Single replacements in a minibinder against an FPG-type domain-containing protein from Bacteroides

Target sequence: MSTVQIYDLYAQKIADITNVPYPYIVILRDKNLLNLKEARDKLIRHDYWKLVKTNKFTHNQILENLAGIYDVNKRQILYAIKFKPKRTYYCQQCGSQLSKIKFIRNNGICDRCISNQIKL

Starting binder sequence: MSIKSYIELIKNAKSSKELEILVDEAFKDIIKLFKENKNDIQIQMDLNTIVVRTRRKVKMWSKKKGMKVSKKLLEKFLILANMRLMKILKH

Predicted structure:
């Protein structure tokens, strides 16, 4: 059996789902720049959804496998799959943060940038 | 020997050496079962459930009895479960 390590497998999985090359993930991990809990939860969400889409496994089989694979309890799996991150909106010109309503209403531009546009 | 029989023997192990041997033998037999059933995705998932359960039970029982099992052997169970899950996800 090869000497594959579990953290190398997790790094490869993160690289695959983020489209960030594997060596960069390893560097970020080794420098403690990865939010390990968020990375784990993203992997759980990805694996859960793919398993559900096969229509071949029960909910309980999926939960038990993922809990064991990621070494967490079933409650932590349920939290990860139900979490919907708040989408943050930013002005496309200046980068200031906008509410969803303002982003949609102003076509992605803050009030300040719109005011400057009108002067032109 | 069946996986149920290994689980009972592991539960009743009387030394760290006996525990390690039984866990290693169980691991090898689980791999044989994966190979014998490579085309049955339901059995693959059932076996993977057994892999993760066995690892958890071994950790729990070794702690309760004050016995040691190598971190490398337990990590082999995690690696196996991950690799099998990745293959299941590709189907």

All structures are models, and every gain, loss or preservation of binding is computed rather than measured.

1. The first mutant changes binder Leu89 to Trp in helix 4, where the leucine rests against target Asp47, Lys50 and Leu51. Predicted affinity falls sharply from the baseline, the starting design. The binder adopts a different pose, with Trp89 against target Leu9, suggesting that the indole is too bulky for the original site.

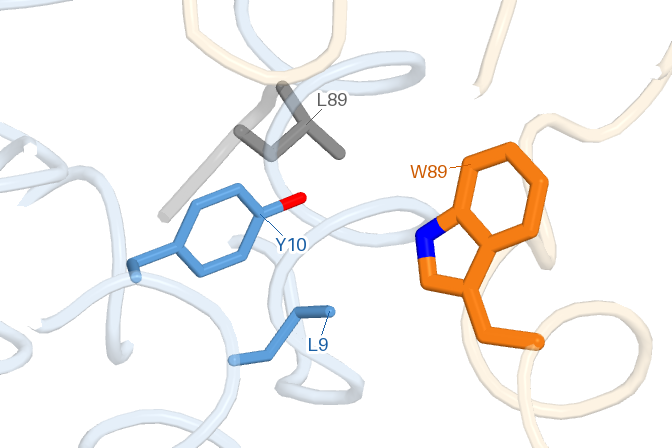
Leu89 to Trp near target Leu9 and Tyr10, with the old binder superposed on the new pose (old side chain gray, new orange, target blue). Only one of the repeated predictions is pictured each time, with dashes for its possible hydrogen bonds; the text counts only contacts that most of the models share.

2. Binder Leu78, which contacts target Ile6 and Ile69 from helix 4, becomes Pro. The modelled interaction gets much weaker. Pro78 only grazes target Gly68 and Ile69, and binder Thr49 leaves target Glu64. Proline lacks a backbone NH and probably distorts the helix.

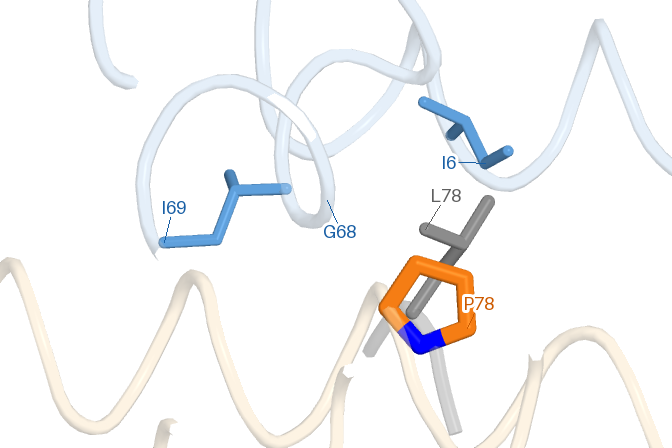
Leu78 to Pro, with target Ile6, Gly68 and Ile69.

3. Leu85 to Gln replaces a helix 4 residue lying against target Asp47, Leu51 and Ile69. Predicted binding is greatly reduced. The model finds no reliable placement for the binder, plausibly because a polar amide is costly to bury between leucine and isoleucine.

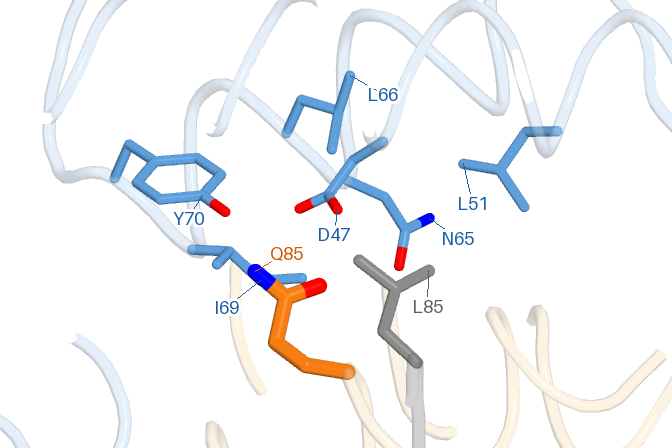
Leu85 to Gln, superposed on the baseline pose, with target Asp47, Leu51 and Ile69.

4. In binder helix 3, Asn48 hydrogen-bonds to target Asn65 and is changed to Arg. This is predicted to impair binding severely. Arg48 keeps the bond and also lies along target Asn65 and Ile69, while binder Asp46 loses its bond to target Gln61. The longer side chain may displace the helix, so added contact need not mean a better fit.

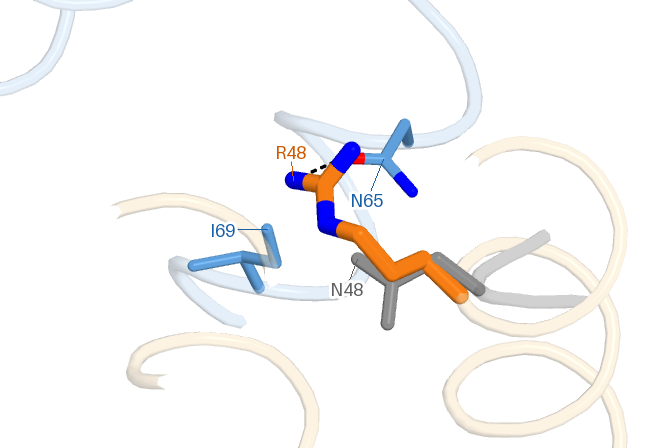
Asn48 to Arg, with target Asn65 and Ile69.

5. Ala81 to Tyr enlarges a helix 4 residue that touches target Ile69. Predicted affinity falls steeply. The ring reaches target Gly68 and Ile69, but binder Thr49, Leu78 and Asn82 lose contacts with target Glu64, Ile6 and Lys13, respectively. Tyrosine probably wedges the surfaces apart.

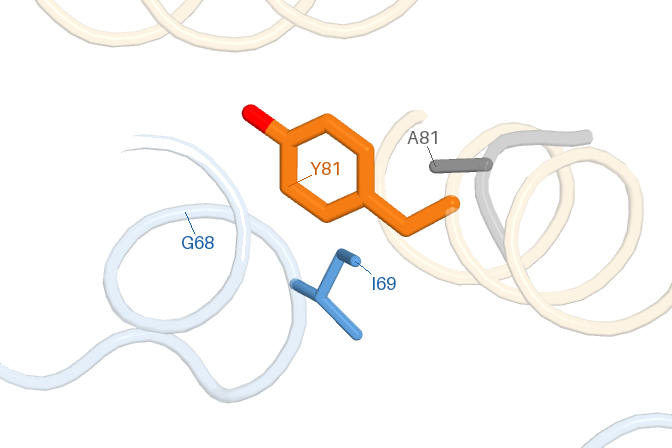
Ala81 to Tyr, with target Gly68 and Ile69.

6. Binder Lys76, in helix 4, only brushes target Met1 and is replaced by Gly. The modelled interaction becomes far weaker, and no dependable pose emerges. So marginal a contact cannot readily explain this; glycine may instead destabilize the helix.

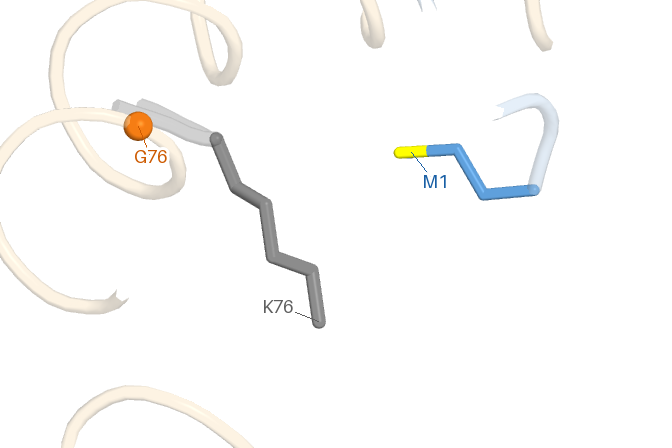
Lys76 to Gly, superposed on the baseline pose, with target Met1.

7. Val52 to Gln alters the helix 3 residue that sits over target Gly68. Predicted binding is strongly reduced, leaving the binder's placement uncertain. Glycine exposes the target's helix backbone to close approach, which likely suits a compact, nonpolar partner better than a long, polar one.

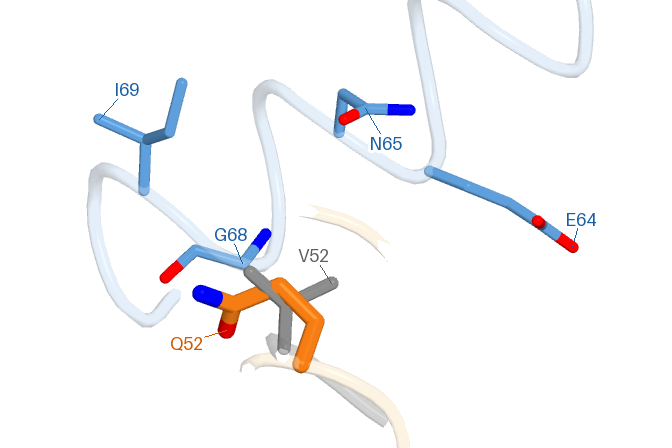
Val52 to Gln, with target Glu64, Asn65, Gly68 and Ile69.

8. Binder Asn82, in helix 4, touches target Ile6 and hydrogen-bonds to target Lys13. With Asn82 to Asp, predicted binding is essentially unchanged, and the baseline stands. Asp82 forms a salt bridge with Lys13 and contacts target Ile69, but lies near the like-charged target Asp47, and binder Ile79 leaves Ile6. The gains and costs may cancel.

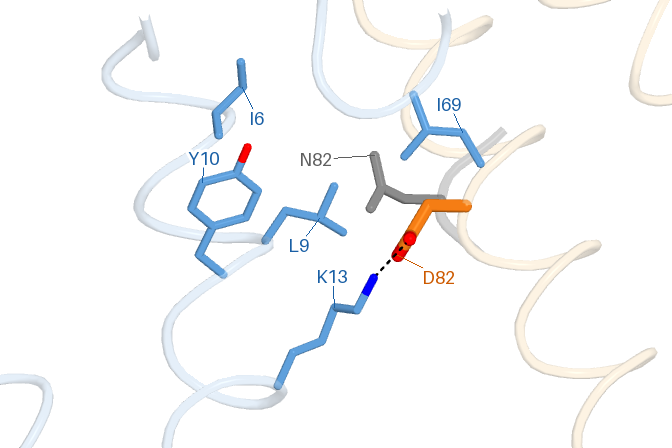
Asn82 to Asp, with target Ile6, Lys13 and Ile69.

9. Glu75 to Leu removes a helix 4 carboxylate that lies against target Ile6 and hydrogen-bonds to its backbone. Predicted affinity drops substantially. The complex has no well-defined arrangement, perhaps because leucine cannot offer a polar partner to the exposed backbone near the start of the target's helix.

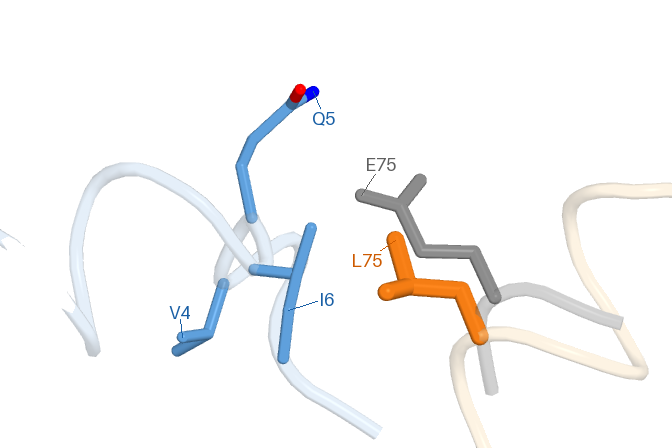
Glu75 to Leu, superposed on the baseline pose, with target Val4, Gln5 and Ile6.

10. Binder Leu78, against target Ile6 and Ile69, is now shortened to Ala. The modelled interaction stays about as strong, and the baseline is kept. Ala78 scarcely reaches Ile6, and binder Ile41 loses target Lys56. The leucine's contacts thus appear dispensable, which points to backbone distortion as the problem with proline.

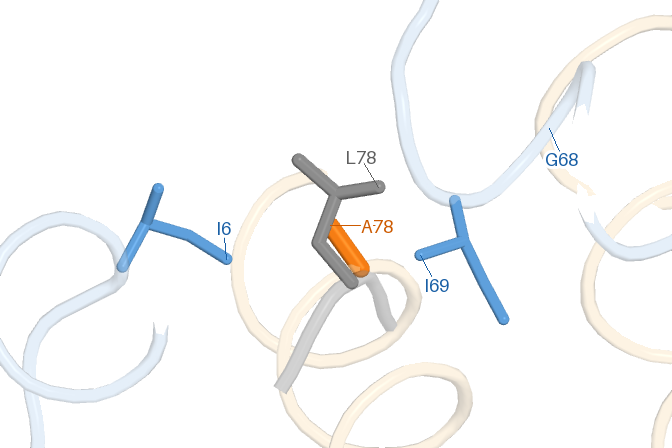
Leu78 to Ala, with target Ile6, Gly68 and Ile69.

11. Asn82 to Glu revisits the binder residue beside target Ile6 and Lys13. The replacement is predicted to impair binding greatly. Glu82 forms a salt bridge with Lys13, as aspartate did, but rests on target Leu9. The extra methylene may place the charge awkwardly among hydrophobic residues, although the contacts do not settle the cause.

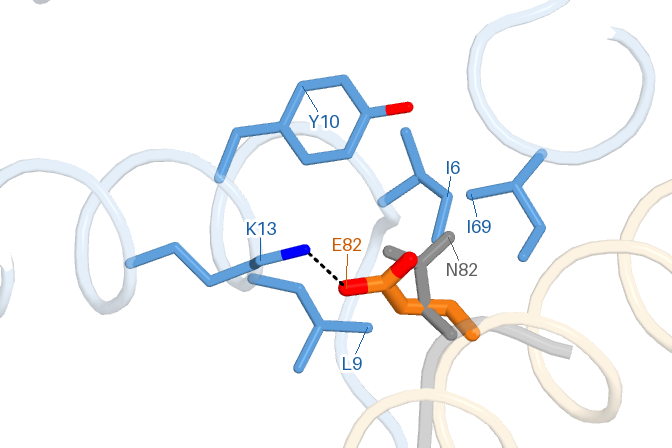
Asn82 to Glu, with target Ile6, Leu9 and Lys13.

12. Binder Leu85, in contact with target Asp47, Leu51 and Ile69, becomes Met. Predicted affinity rises, and this mutant becomes the baseline. Met85 retains Leu51 and Ile69 and trades Asp47 for target Asn65. Binder Asn82 gains a hydrogen bond to the Ile69 backbone, and binder Gln42 settles against target Lys56, though binder Ile41 leaves target Phe57. Methionine probably fits because it is flexible like glutamine but nonpolar like leucine.

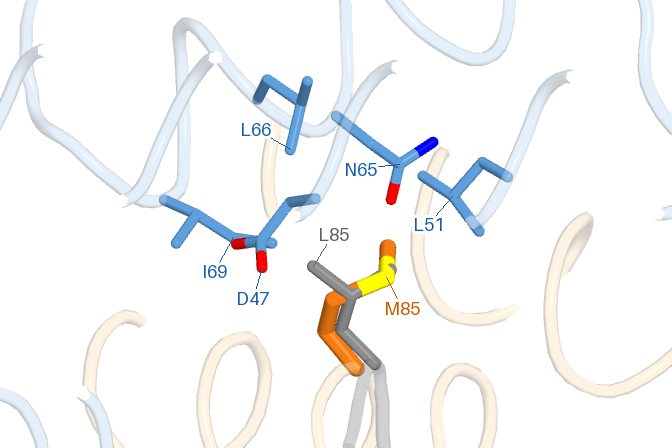
Leu85 to Met, with target Asp47, Leu51, Asn65 and Ile69.

13. Lys59 to Glu reverses the charge of a helix 3 residue that forms a salt bridge with target Asp71. Predicted binding is about the same as for the Met85 baseline, which is retained. Glu59 makes no lasting target contact, but binder Arg56 now pairs with Asp71 and bonds to the backbone of target Ala67, apparently compensating.

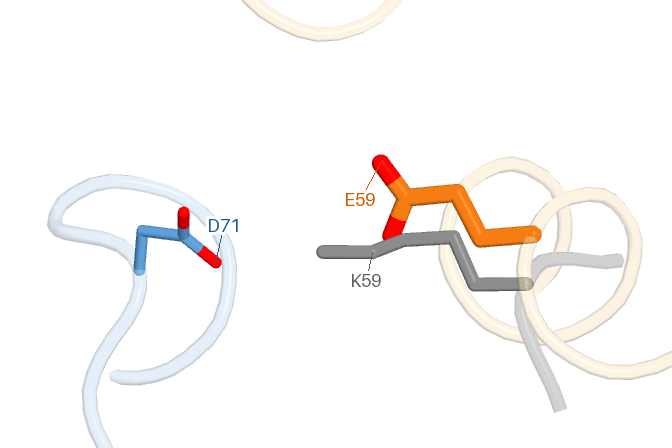
Lys59 to Glu, with target Asp71.

14. Binder Arg55, one helical turn earlier, also forms a salt bridge with target Asp71 and is changed to Gln. The modelled interaction weakens markedly. Gln55 holds no steady contact, and no substitute bridge appears. Arg55 therefore seems the more important partner for Asp71.

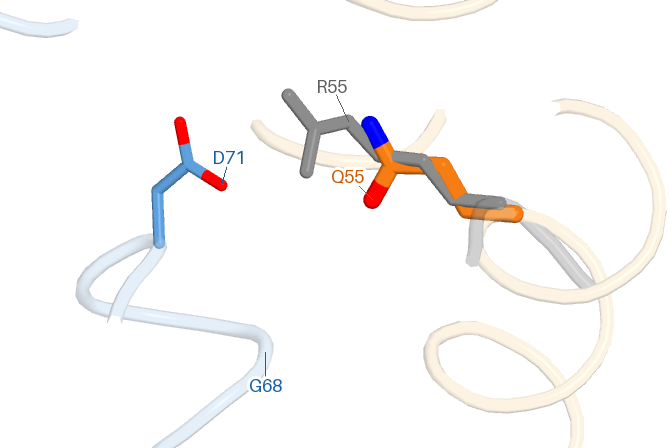
Arg55 to Gln, with target Gly68 and Asp71.

15. Ala81 to Tyr is repeated on the Met85 baseline, where the binder's alanine only skims target Ile69. Predicted affinity falls far below the baseline. This time no reliable pose is found, reinforcing the inference that the gap is too narrow for a ring.

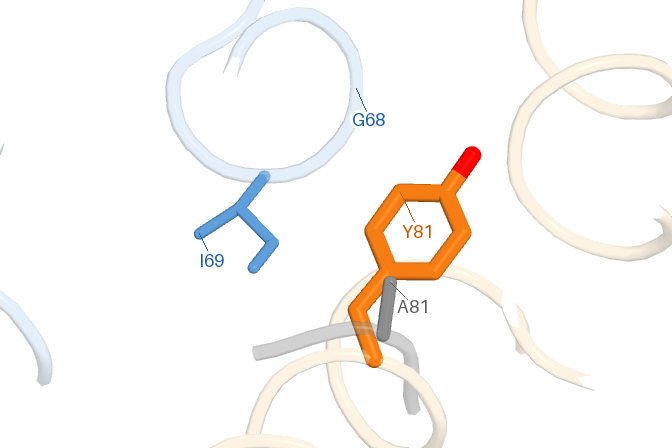
Ala81 to Tyr in the Met85 binder, with target Gly68 and Ile69.

16. Binder Val52, now touching target Glu64 as well as Gly68, becomes Thr. Predicted binding is greatly reduced, and the binder has no settled position. Threonine nearly matches valine in shape, so polarity is the likely liability it shares with glutamine.

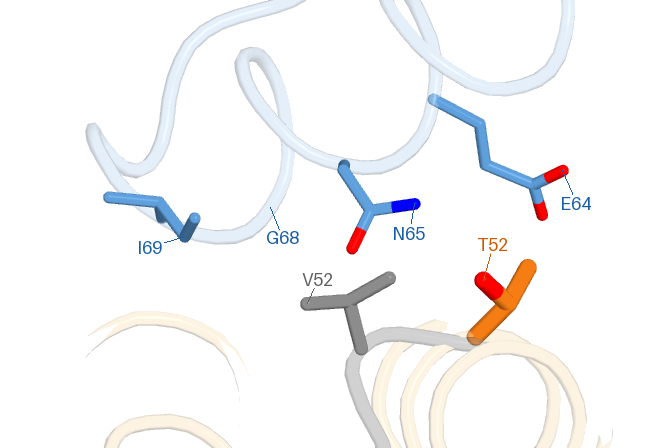
Val52 to Thr, superposed on the baseline pose, with target Glu64 and Gly68.

17. Leu89 to Asn replaces the binder residue that contacts target Asp47, Lys50 and Leu51 and hydrogen-bonds through its backbone to Lys50. The modelled interaction gets weaker. Asn89 still touches Lys50 and Leu51 but loses Asp47 and the hydrogen bond. Together with the tryptophan result, this suggests a site suited to a medium-sized hydrophobic side chain.

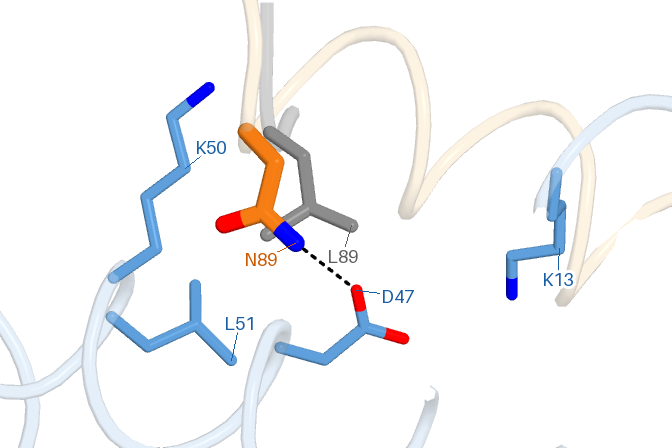
Leu89 to Asn, with target Asp47, Lys50 and Leu51.

18. Binder Glu75, which in this baseline only lightly touches target Gln5 and Ile6, is shortened to Asp. Predicted affinity hardly moves, and the baseline stays. Asp75 makes no persistent target contact. Since leucine was poorly tolerated in the starting design, acidic or polar character may matter more here than a particular bond.

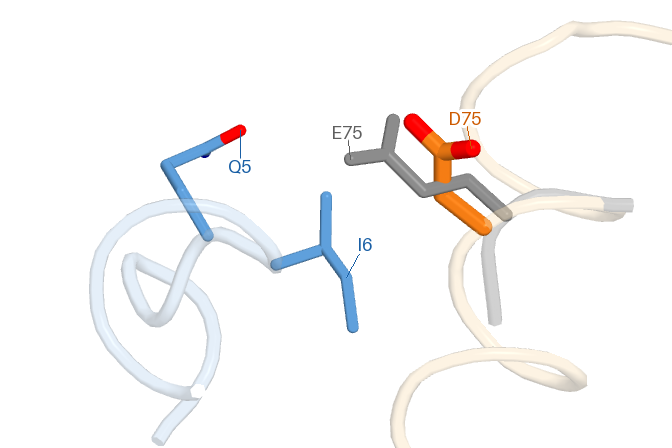
Glu75 to Asp, with target Gln5 and Ile6.

19. Asn82 to Ile changes a binder residue that now contacts target Ile6 and Ile69 and hydrogen-bonds to the Ile69 backbone. Predicted binding is improved, and the replacement is carried forward. Ile82 nestles against target Leu9, Tyr10 and Ile69, and binder Glu75 regains firm contact with Ile6. Covering this hydrophobic patch probably outweighs the lost hydrogen bond, an advantage that neither acidic replacement offered.

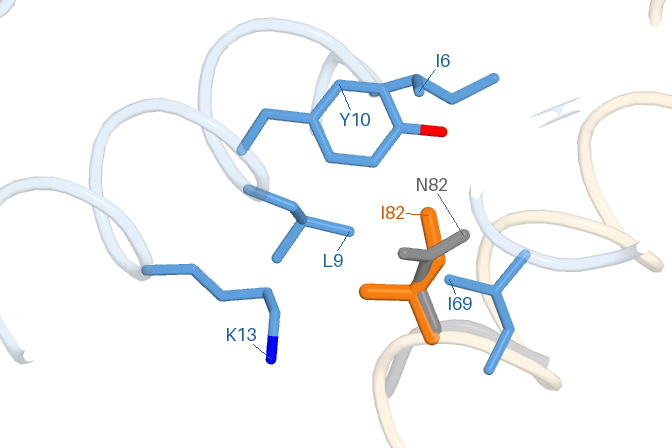
Asn82 to Ile, with target Ile6, Leu9, Tyr10 and Ile69.

The best design combines Leu85 to Met with Asn82 to Ile. Its interface is modelled with confidence, and its predicted binding is far stronger than that of the starting design.

Final binder sequence: MSIKSYIELIKNAKSSKELEILVDEAFKDIIKLFKENKNDIQIQMDLNTIVVRTRRKVKMWSKKKGMKVSKKLLEKFLILAIMRMMKILKH

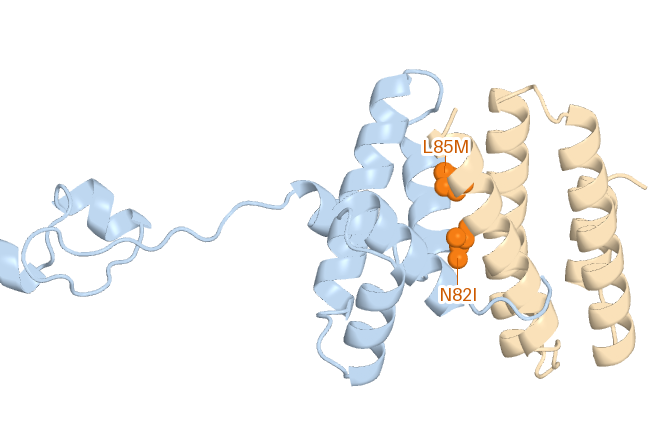
The final complex, with the target pale blue, the binder pale orange, and binder Ile82 and Met85 as orange spheres.

Against this target, the predictions favor nonpolar side chains of moderate size along binder helix 4: Ile82 on target Leu9, Tyr10 and Ile69, Met85 on Leu51, Asn65 and Ile69, and Leu89 on Asp47, Lys50 and Leu51. On helix 3, they favor a compact, nonpolar Val52 over target Gly68, a short, polar Asn48 at target Asn65, and a positive Arg55 paired with target Asp71. Binder Met45 against target Phe57 and Ile62, and Arg53 paired with target Glu64, also persist, but were not varied.

Binder position 59 tolerates charge reversal, position 78 accepts alanine, and position 75 accepts either acidic residue. The predictions disfavor polar replacements at 52, 85 and 89, large rings at 81 and 89, arginine at 48, glutamine at 55, leucine at 75, glutamate at 82, and helix-disrupting glycine at 76 or proline at 78.